# Mutating a minibinder against a RhuM family protein

The target is a bacterial virulence protein of the RhuM family, or possibly one domain of it.

Target sequence: MKKSEIILFETKDKEVTLSVPMDGDTVWLSQAQMAELFNTTKQNVSLHANNCFKEGELDMKSVVKDFLTTASEGKKYKTKHYNLDVIISEATV

Starting binder: SRRREIRSALFRLKSLASEGSPAHRGEILRIKARLEELIEKEPPNARRQLYFIVDMIMEIFEVLQ

Structure prediction before any mutation:
Amino acid sequence: MKKSEIILFETKDKEVTLSVPMDGDTVWLSQAQMAELFNTTKQNVSLHANNCFKEGELDMKSVVKDFLTTASEGKKYKTKHYNLDVIISEATV
Amino acid sequence: SRRREIRSALFRLKSLASEGSPAHRGEILRIKARLEELIEKEPPNARRQLYFIVDMIMEIFEVLQ
Repeated sequence: MKKSEIILFETKDKEVTLSVPMDGDTVWLSQAQMAELFNTTKQNVSLHANNCFKEGELDMKSVVKDFLTTASEGKKYKTKHYNLDVIISEATV
Repeated sequence: SRRREIRSALFRLKSLASEGSPAHRGEILRIKARLEELIEKEPPNARRQLYFIVDMIMEIFEVLQ
């Protein structure tokens, strides 16, 4: 099993820079990161992801994973992250 | 055009699958097929961010090489 690592991704226009965990031959973005990437709200990201799960397009157990993130105050939080399949679906909405 | 740019990026993914590690070839091709399906089903404006996504995929799998 491949160990996770962090990739720094920057859009061509340099407007968005994301630190992205890689695991299992895929990348994982939080709802906040997807909202930033697609210039939308976390609520919209959540809505579209839930629609994909409800319609059976994506299997939530395979495309959602929790990562521990360290907030600026030093506390660790379990934050839900979505893999590349969800990211692609969000890009087409 | 945006459609031409996306098609060029999809070609780059095919090349990466062929030239890269066999361990990742299947996943690269699966993702490419999914993008092609989404592009075919959606009107042009739905492709606004797909180029960024393909660039991200290219960087990921280049790291995995």

All structures and binding changes described here are computed predictions, not measurements.

## Step 1: N45→Q + F61→Y

Q: Do these mutations make the binder weaker?

A: Not weaker, just about equivalent in the prediction. Binder Y61 hydrogen-bonds to the backbone of target D25, which phenylalanine only grazes, while position 45 has no stable contact either way. Only improvements carry forward, so the starting binder remains the working design.

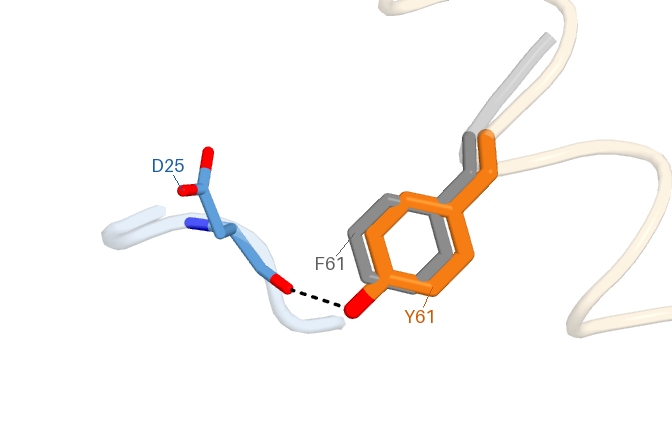
F61→Y beside target D25, with the old side chain gray, the new one orange and target residues blue. Here and below, any dashes link polar atoms that lie close in one sampled model; the text goes by what most predictions agree on, which may be fewer bonds.

## Step 2: L38→T + I53→Y

Q: With this pair, would the binder hold on more firmly?

A: No, the predicted hold is about as firm as before. The larger binder Y53 adds contacts with target L37 and A91, but the short, polar T38 gives up target I88 and T92. The binder repositions, and gains and losses may cancel.

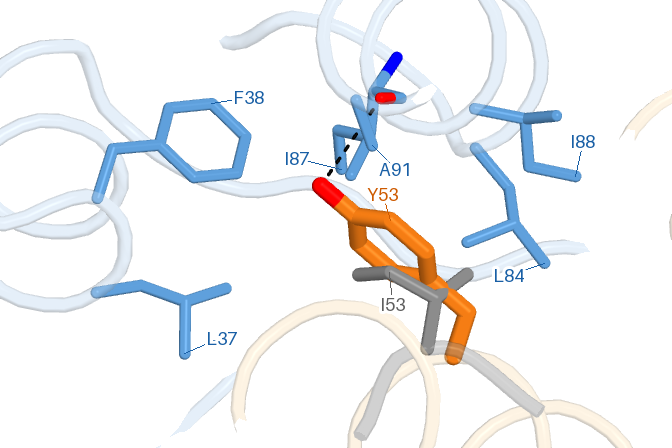
I53→Y near target L37, F38, I87 and A91.

## Step 3: K14→Y + S18→I

Q: In the model, does this pair tighten or loosen the complex?

A: It tightens it greatly, and this becomes the working design. Neither old residue has a lasting target contact. Now binder Y14 hydrogen-bonds to target T26 and lies against L84 and I88, while binder I18 brushes target D25.

The binder shifts: R7 and L10 of its first helix engage, and R30 and I31 of its second let go. Tyrosine plausibly suits this site by offering a ring to the nonpolar patch and a hydroxyl to its polar edge, although its effect is not isolated.

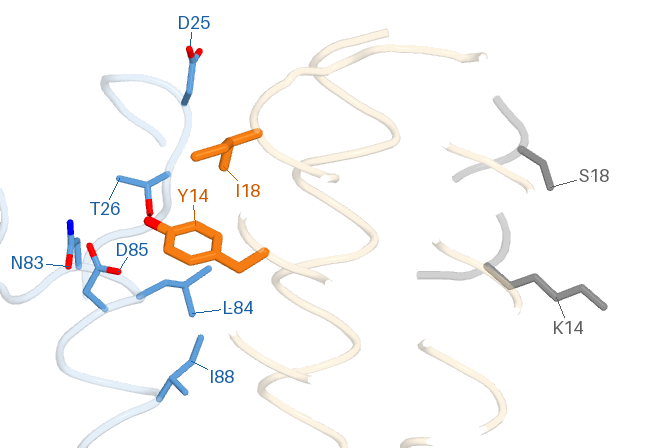
K14→Y + S18→I near target D25, T26, L84 and I88, with the old binder laid onto the new pose.

## Step 4: R7→H + R48→H

Q: Does this variant hold the target more tightly?

A: Seemingly not; its predicted grip loosens. Binder H7 keeps target T92 but loses the hydrogen bonds to S89. Binder H48 loses arginine's contacts, including a salt bridge to target E15. Histidine, shorter and mostly uncharged, probably cannot match arginine's reach.

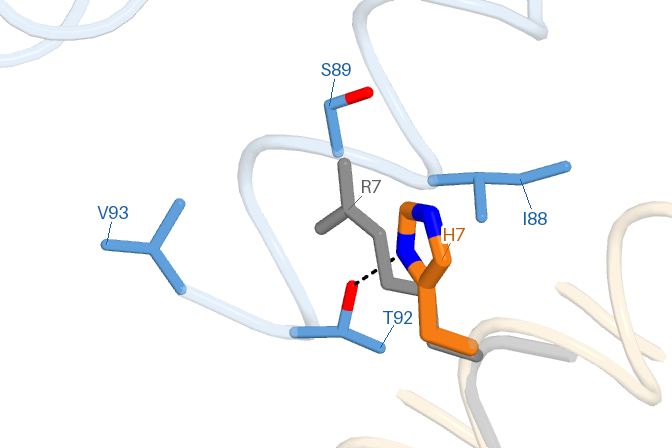
R7→H near target S89 and T92.

## Step 5: L10→V + I57→L

Q: Is the binder weaker after these mutations?

A: Yes, it is predicted to be far weaker. Binder V10 keeps target I88 and adds L84, but binder position 57 loses target L84, and binder R7 and Y14 also shed contacts. Even swaps among similar nonpolar residues can apparently upset the fit.

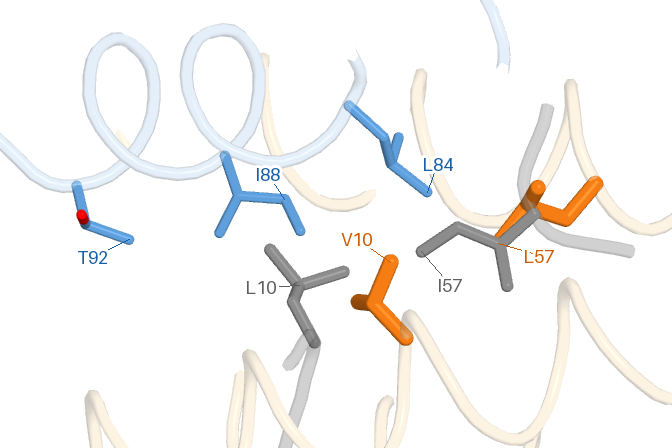
L10→V + I57→L near target L84, I88 and T92.

## Step 6: R48→Y + I60→R

Q: Would these mutations give a firmer hold?

A: No, the predicted hold is far less firm. No reliable bound arrangement emerges, so the new contacts are unknown. Plausible costs are removing the charge that pairs with target E15 and putting one where binder I60 nestles against target M22, T26 and V27.

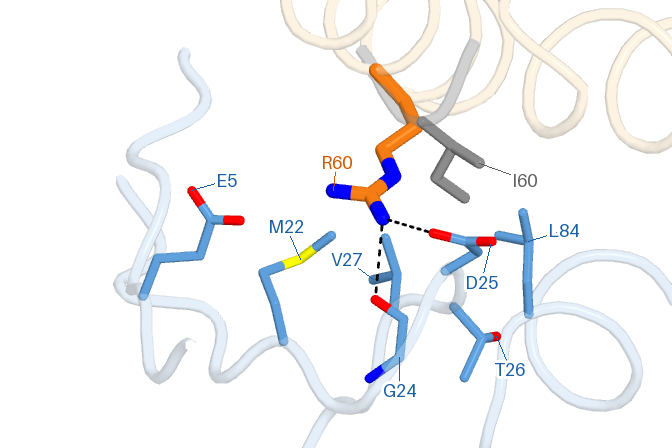
I60→R with target M22, T26 and V27.

## Step 7: Y14→K + M56→L

Q: Does this pair tighten or loosen the modelled complex?

A: It loosens the modelled complex sharply. Binder K14 keeps none of tyrosine's contacts, and L56 retains target F9 but loses V27. The binder swings back toward using its second helix, suggesting that Y14 anchors the newer arrangement, though position 56 may share the blame.

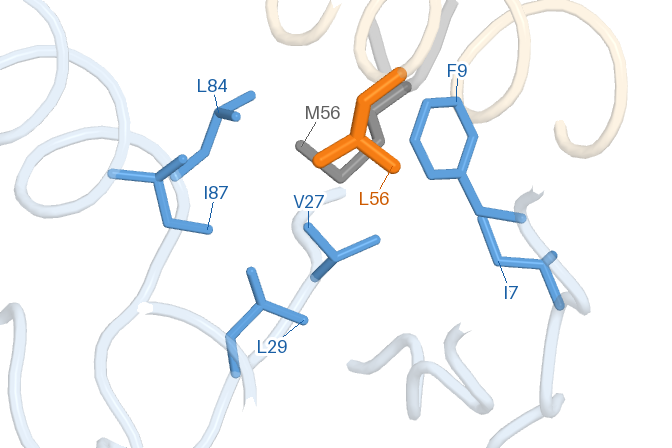
M56→L near target F9 and V27.

## Step 8: R3→F + Y51→L

Q: Does this variant grip more tightly?

A: Seemingly not; its computed grip stays similar. Binder position 3 trades a hydrogen bond to the backbone of target A91 for packing against T92, and binder position 51 leaves target K12. Neither old contact appears essential.

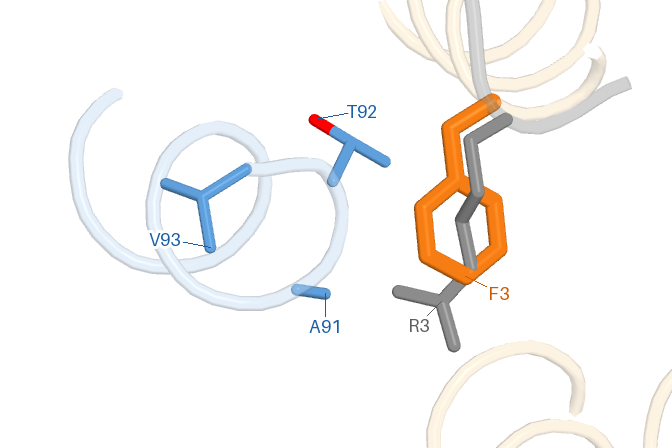
R3→F near target A91, T92 and V93.

## Step 9: D55→P + L64→M

Q: Might this pair weaken the binder?

A: Yes, predicted binding is weaker. Binder position 55 only skims the target either way, and M64 adds target T26. However, the binder moves, and its R7 and L10 lose target T92 and I88, respectively. Proline interrupts helical hydrogen bonding and may distort the third helix.

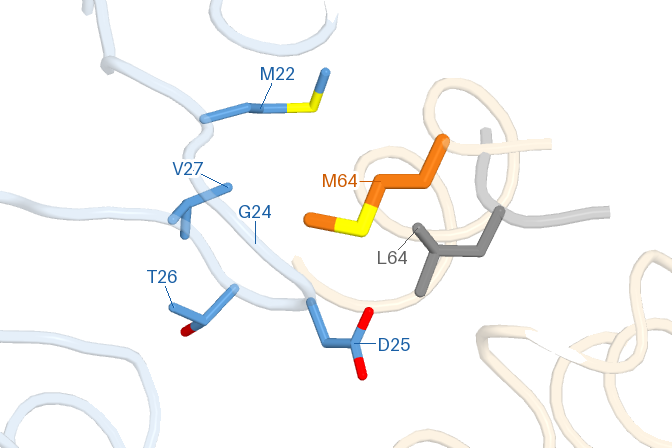
L64→M near target M22, D25 and T26.

## Step 10: R7→L + D55→W

Q: Would the binder hold on more firmly with this pair?

A: No, far less firmly in the prediction, with no trustworthy placement on the target. Leucine cannot reproduce the hydrogen bonds from binder R7 to target S89 and T92, and tryptophan adds considerable bulk. Either could contribute.

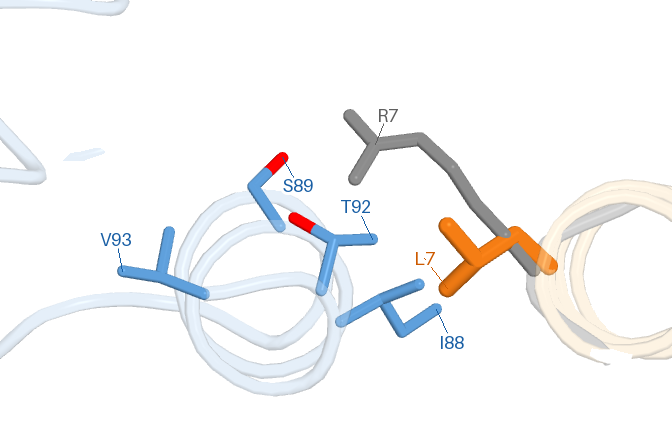
R7→L with target S89 and T92.

## Step 11: F11→L + V63→I

Q: In the model, do these mutations tighten or loosen the complex?

A: They tighten the modelled complex, and both join the working design. Binder L11 keeps target I88 while leaving D85. Binder I63, a carbon larger than valine, reaches target I7 as well as M22. Binder Y14 and I18 also settle against target T26 and D25. Better nonpolar fit is a reasonable explanation.

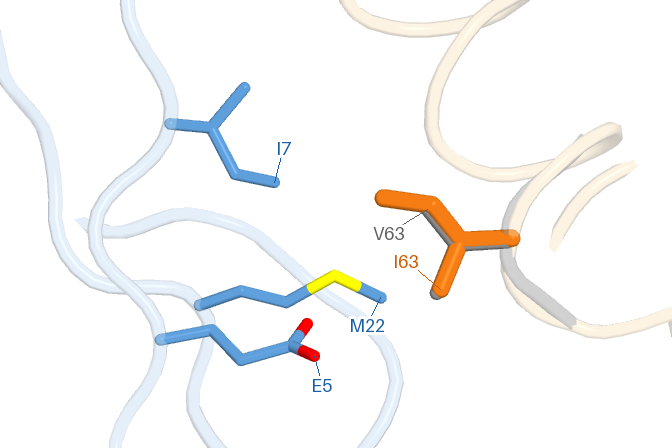
V63→I near target E5, I7 and M22.

## Step 12: Y14→I + D55→W

Q: Does this variant cling more tightly?

A: Seemingly not; its predicted grip loosens greatly. Binder I14 keeps only target L84, losing D85, I88 and the hydrogen bond to T26. Binder W55 rests on target F9, which evidently does not compensate. This again points to Y14, though W55 also appears in the poorly faring step 10.

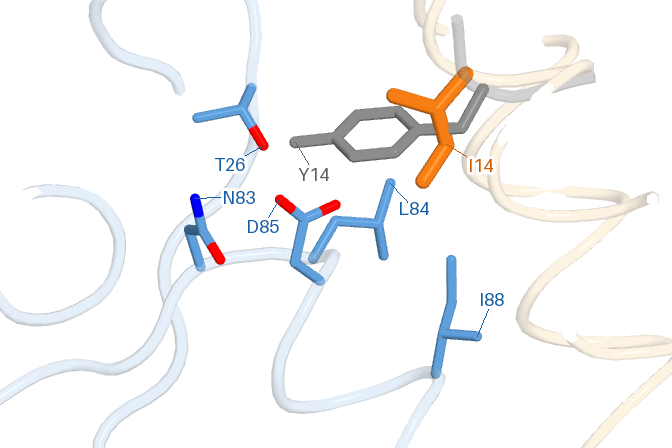
Y14→I near target T26, L84, D85 and I88.

## Step 13: I18→M + M56→Q

Q: Do these mutations weaken binding?

A: Yes, predicted binding is much weaker. Binder position 18 moves from target D25 to G24, and binder position 56 from target F9 to V27. Binder R48 also loses its salt bridge. Glutamine's polar amide probably suits this greasy surface poorly.

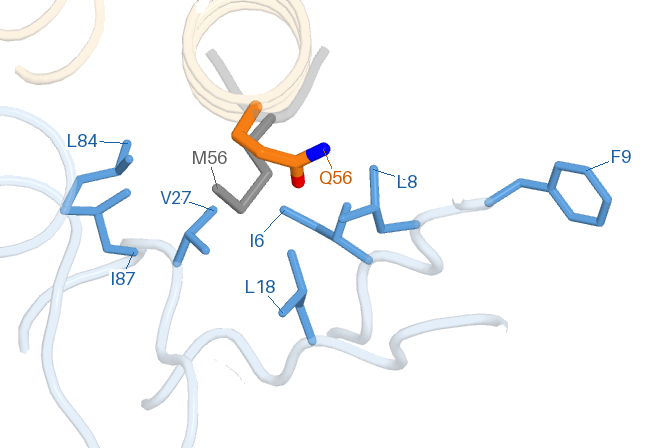
M56→Q near target F9, V27 and L84.

## Step 14: F52→Y + I53→L

Q: Would this pair make the hold firmer?

A: No, the computed hold is far less firm. Binder Y52 hydrogen-bonds to target D13 but abandons F9, E10 and L18, while binder L53 keeps target I87 and adds I88. The hydroxyl may draw the ring from its nonpolar seat, costing more than the hydrogen bond returns.

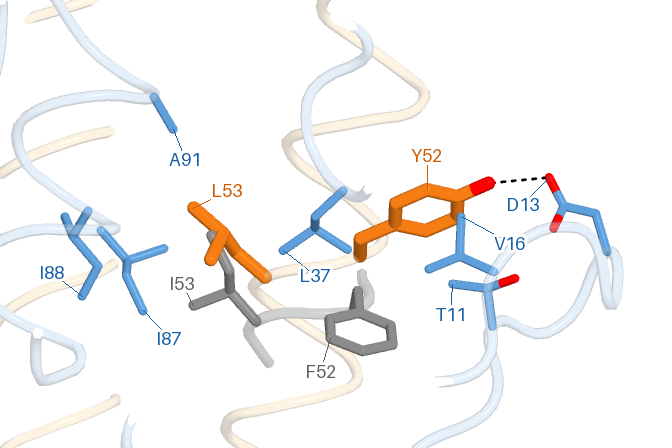
F52→Y + I53→L near target T11, D13, L37, I87 and I88.

## Step 15: S8→E + F52→M

Q: Is the modelled complex tighter or looser with this pair?

A: It is predicted to be tighter, and both mutations enter the working design. Binder M52 touches the same target residues as phenylalanine: F9, E10, T11, L18 and L37. Binder M56 gains target L29, and binder E59 gains target I7. Flexible methionine may let its neighbours settle, though binder E8, without a stable target contact, could help indirectly.

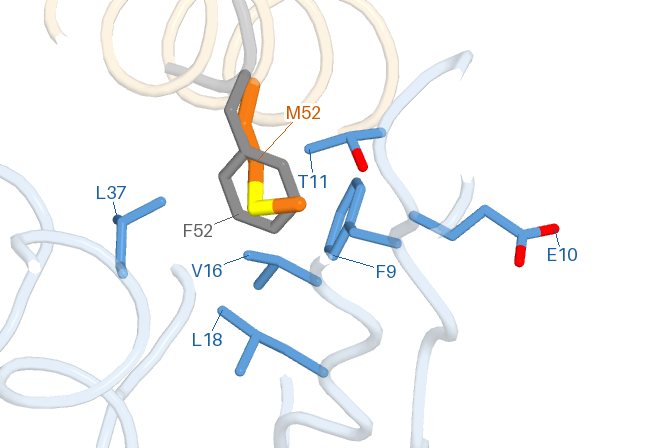
F52→M near target F9, T11, L18 and L37.

## Step 16: M52→F + M58→K

Q: Does this variant hold on more tightly?

A: Seemingly not; its modelled grip loosens. Binder position 52 keeps its partners, and position 58 has no lasting ones either way. Yet binder M56 loses target L29 and L84, consistent with the rigid ring disturbing nearby packing.

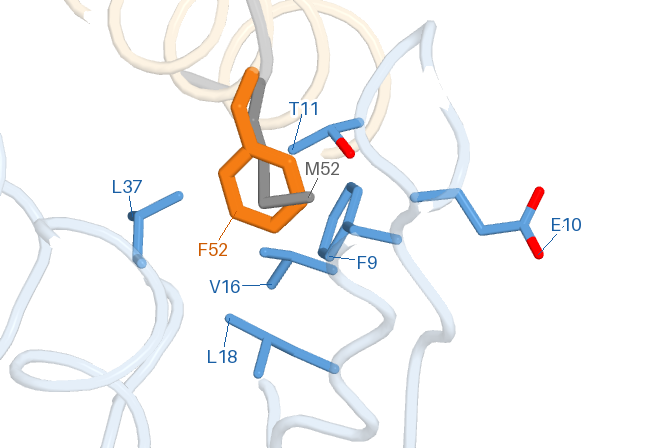
M52→F near target F9, T11, L18 and L37.

## Step 17: L11→I + L50→F

Q: Is this variant a weaker binder?

A: Yes, it is predicted to be weaker. Binder F50 meets target A91 and A91's neighbour T92 more fully, but binder I11 only grazes target I88, and binder R3 loses its hydrogen bond to target A91. Added bulk in one place seemingly fails to offset poorer fit elsewhere.

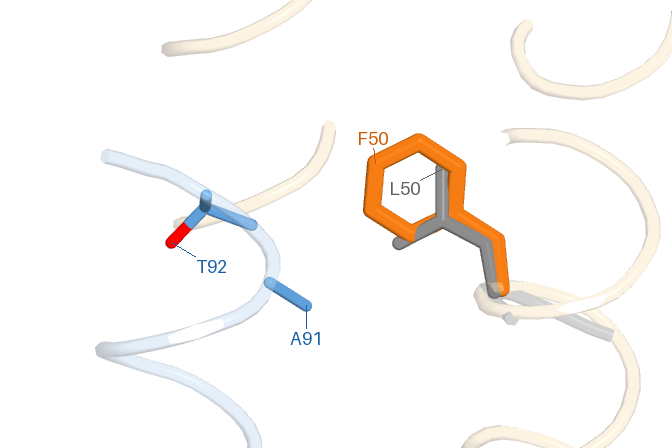
L50→F near target A91 and T92.

## Step 18: M52→F + E59→I

Q: With these mutations, would the hold be firmer?

A: No, it is expected to be far less firm. Binder F52 keeps methionine's partners, but M56 again loses target L29 and L84. Binder I59 retains target F9 and loses I7. The drop exceeds that in step 16, suggesting an additional cost at position 59.

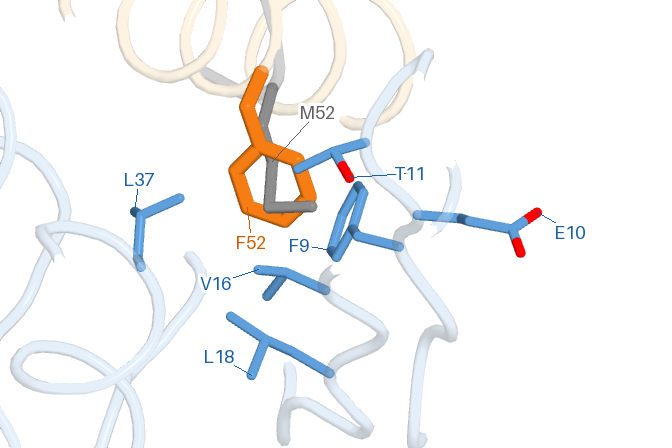
M52→F with target F9, E10, L18 and L37.

## Step 19: R7→L + I60→L

Q: In the model, does this pair tighten or loosen the complex?

A: It loosens the predicted complex greatly, leaving the binder's placement uncertain. Leucine cannot make binder R7's hydrogen bond to the backbone of target T92, and may fit target M22, T26 and V27 less well than binder I60 does. Their separate effects remain unresolved.

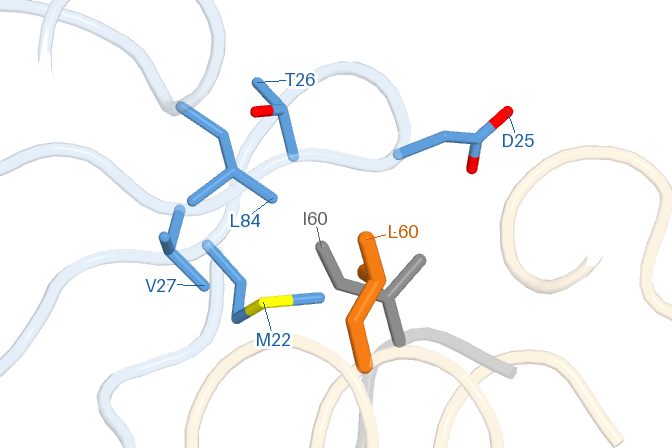
I60→L with target M22, T26 and V27.

## The resulting design

The best design comes from step 15 and is predicted to bind far better than the start. It carries S8→E + F11→L + K14→Y + S18→I + F52→M + V63→I.

Final binder: SRRREIREALLRLYSLAIEGSPAHRGEILRIKARLEELIEKEPPNARRQLYMIVDMIMEIFEILQ

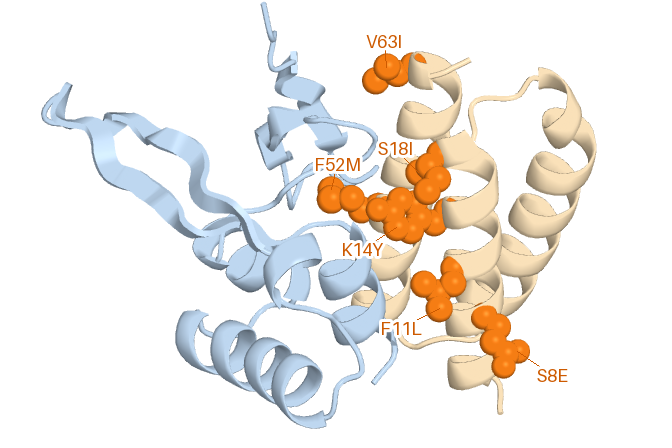
The whole final complex, with the target pale blue, the binder pale orange and side chains that differ from the start as orange spheres.

## What this target wants

The predictions favor a broad nonpolar face on the binder's first and third helices, edged by polar contacts. Because mutations come in pairs, preferences at single positions are inferences.

On the first helix, they favor leucines at 10 and 11 against target I88, and tyrosine at 14 to span target T26, L84 and I88. On the third, they favor flexible methionines at 52 and 56 around target F9, and isoleucines at 60 and 63 around target M22. At the edges, long arginines suit binder position 7, which hydrogen-bonds to target T92, and binder position 48, which pairs with target E15.

The predictions argue against polar or charged groups at binder positions 52, 56 and 60, proline within the third helix, and replacing binder R7, Y14 or R48. They also counsel care when exchanging leucine and isoleucine, since shape seems to matter even between equally greasy side chains.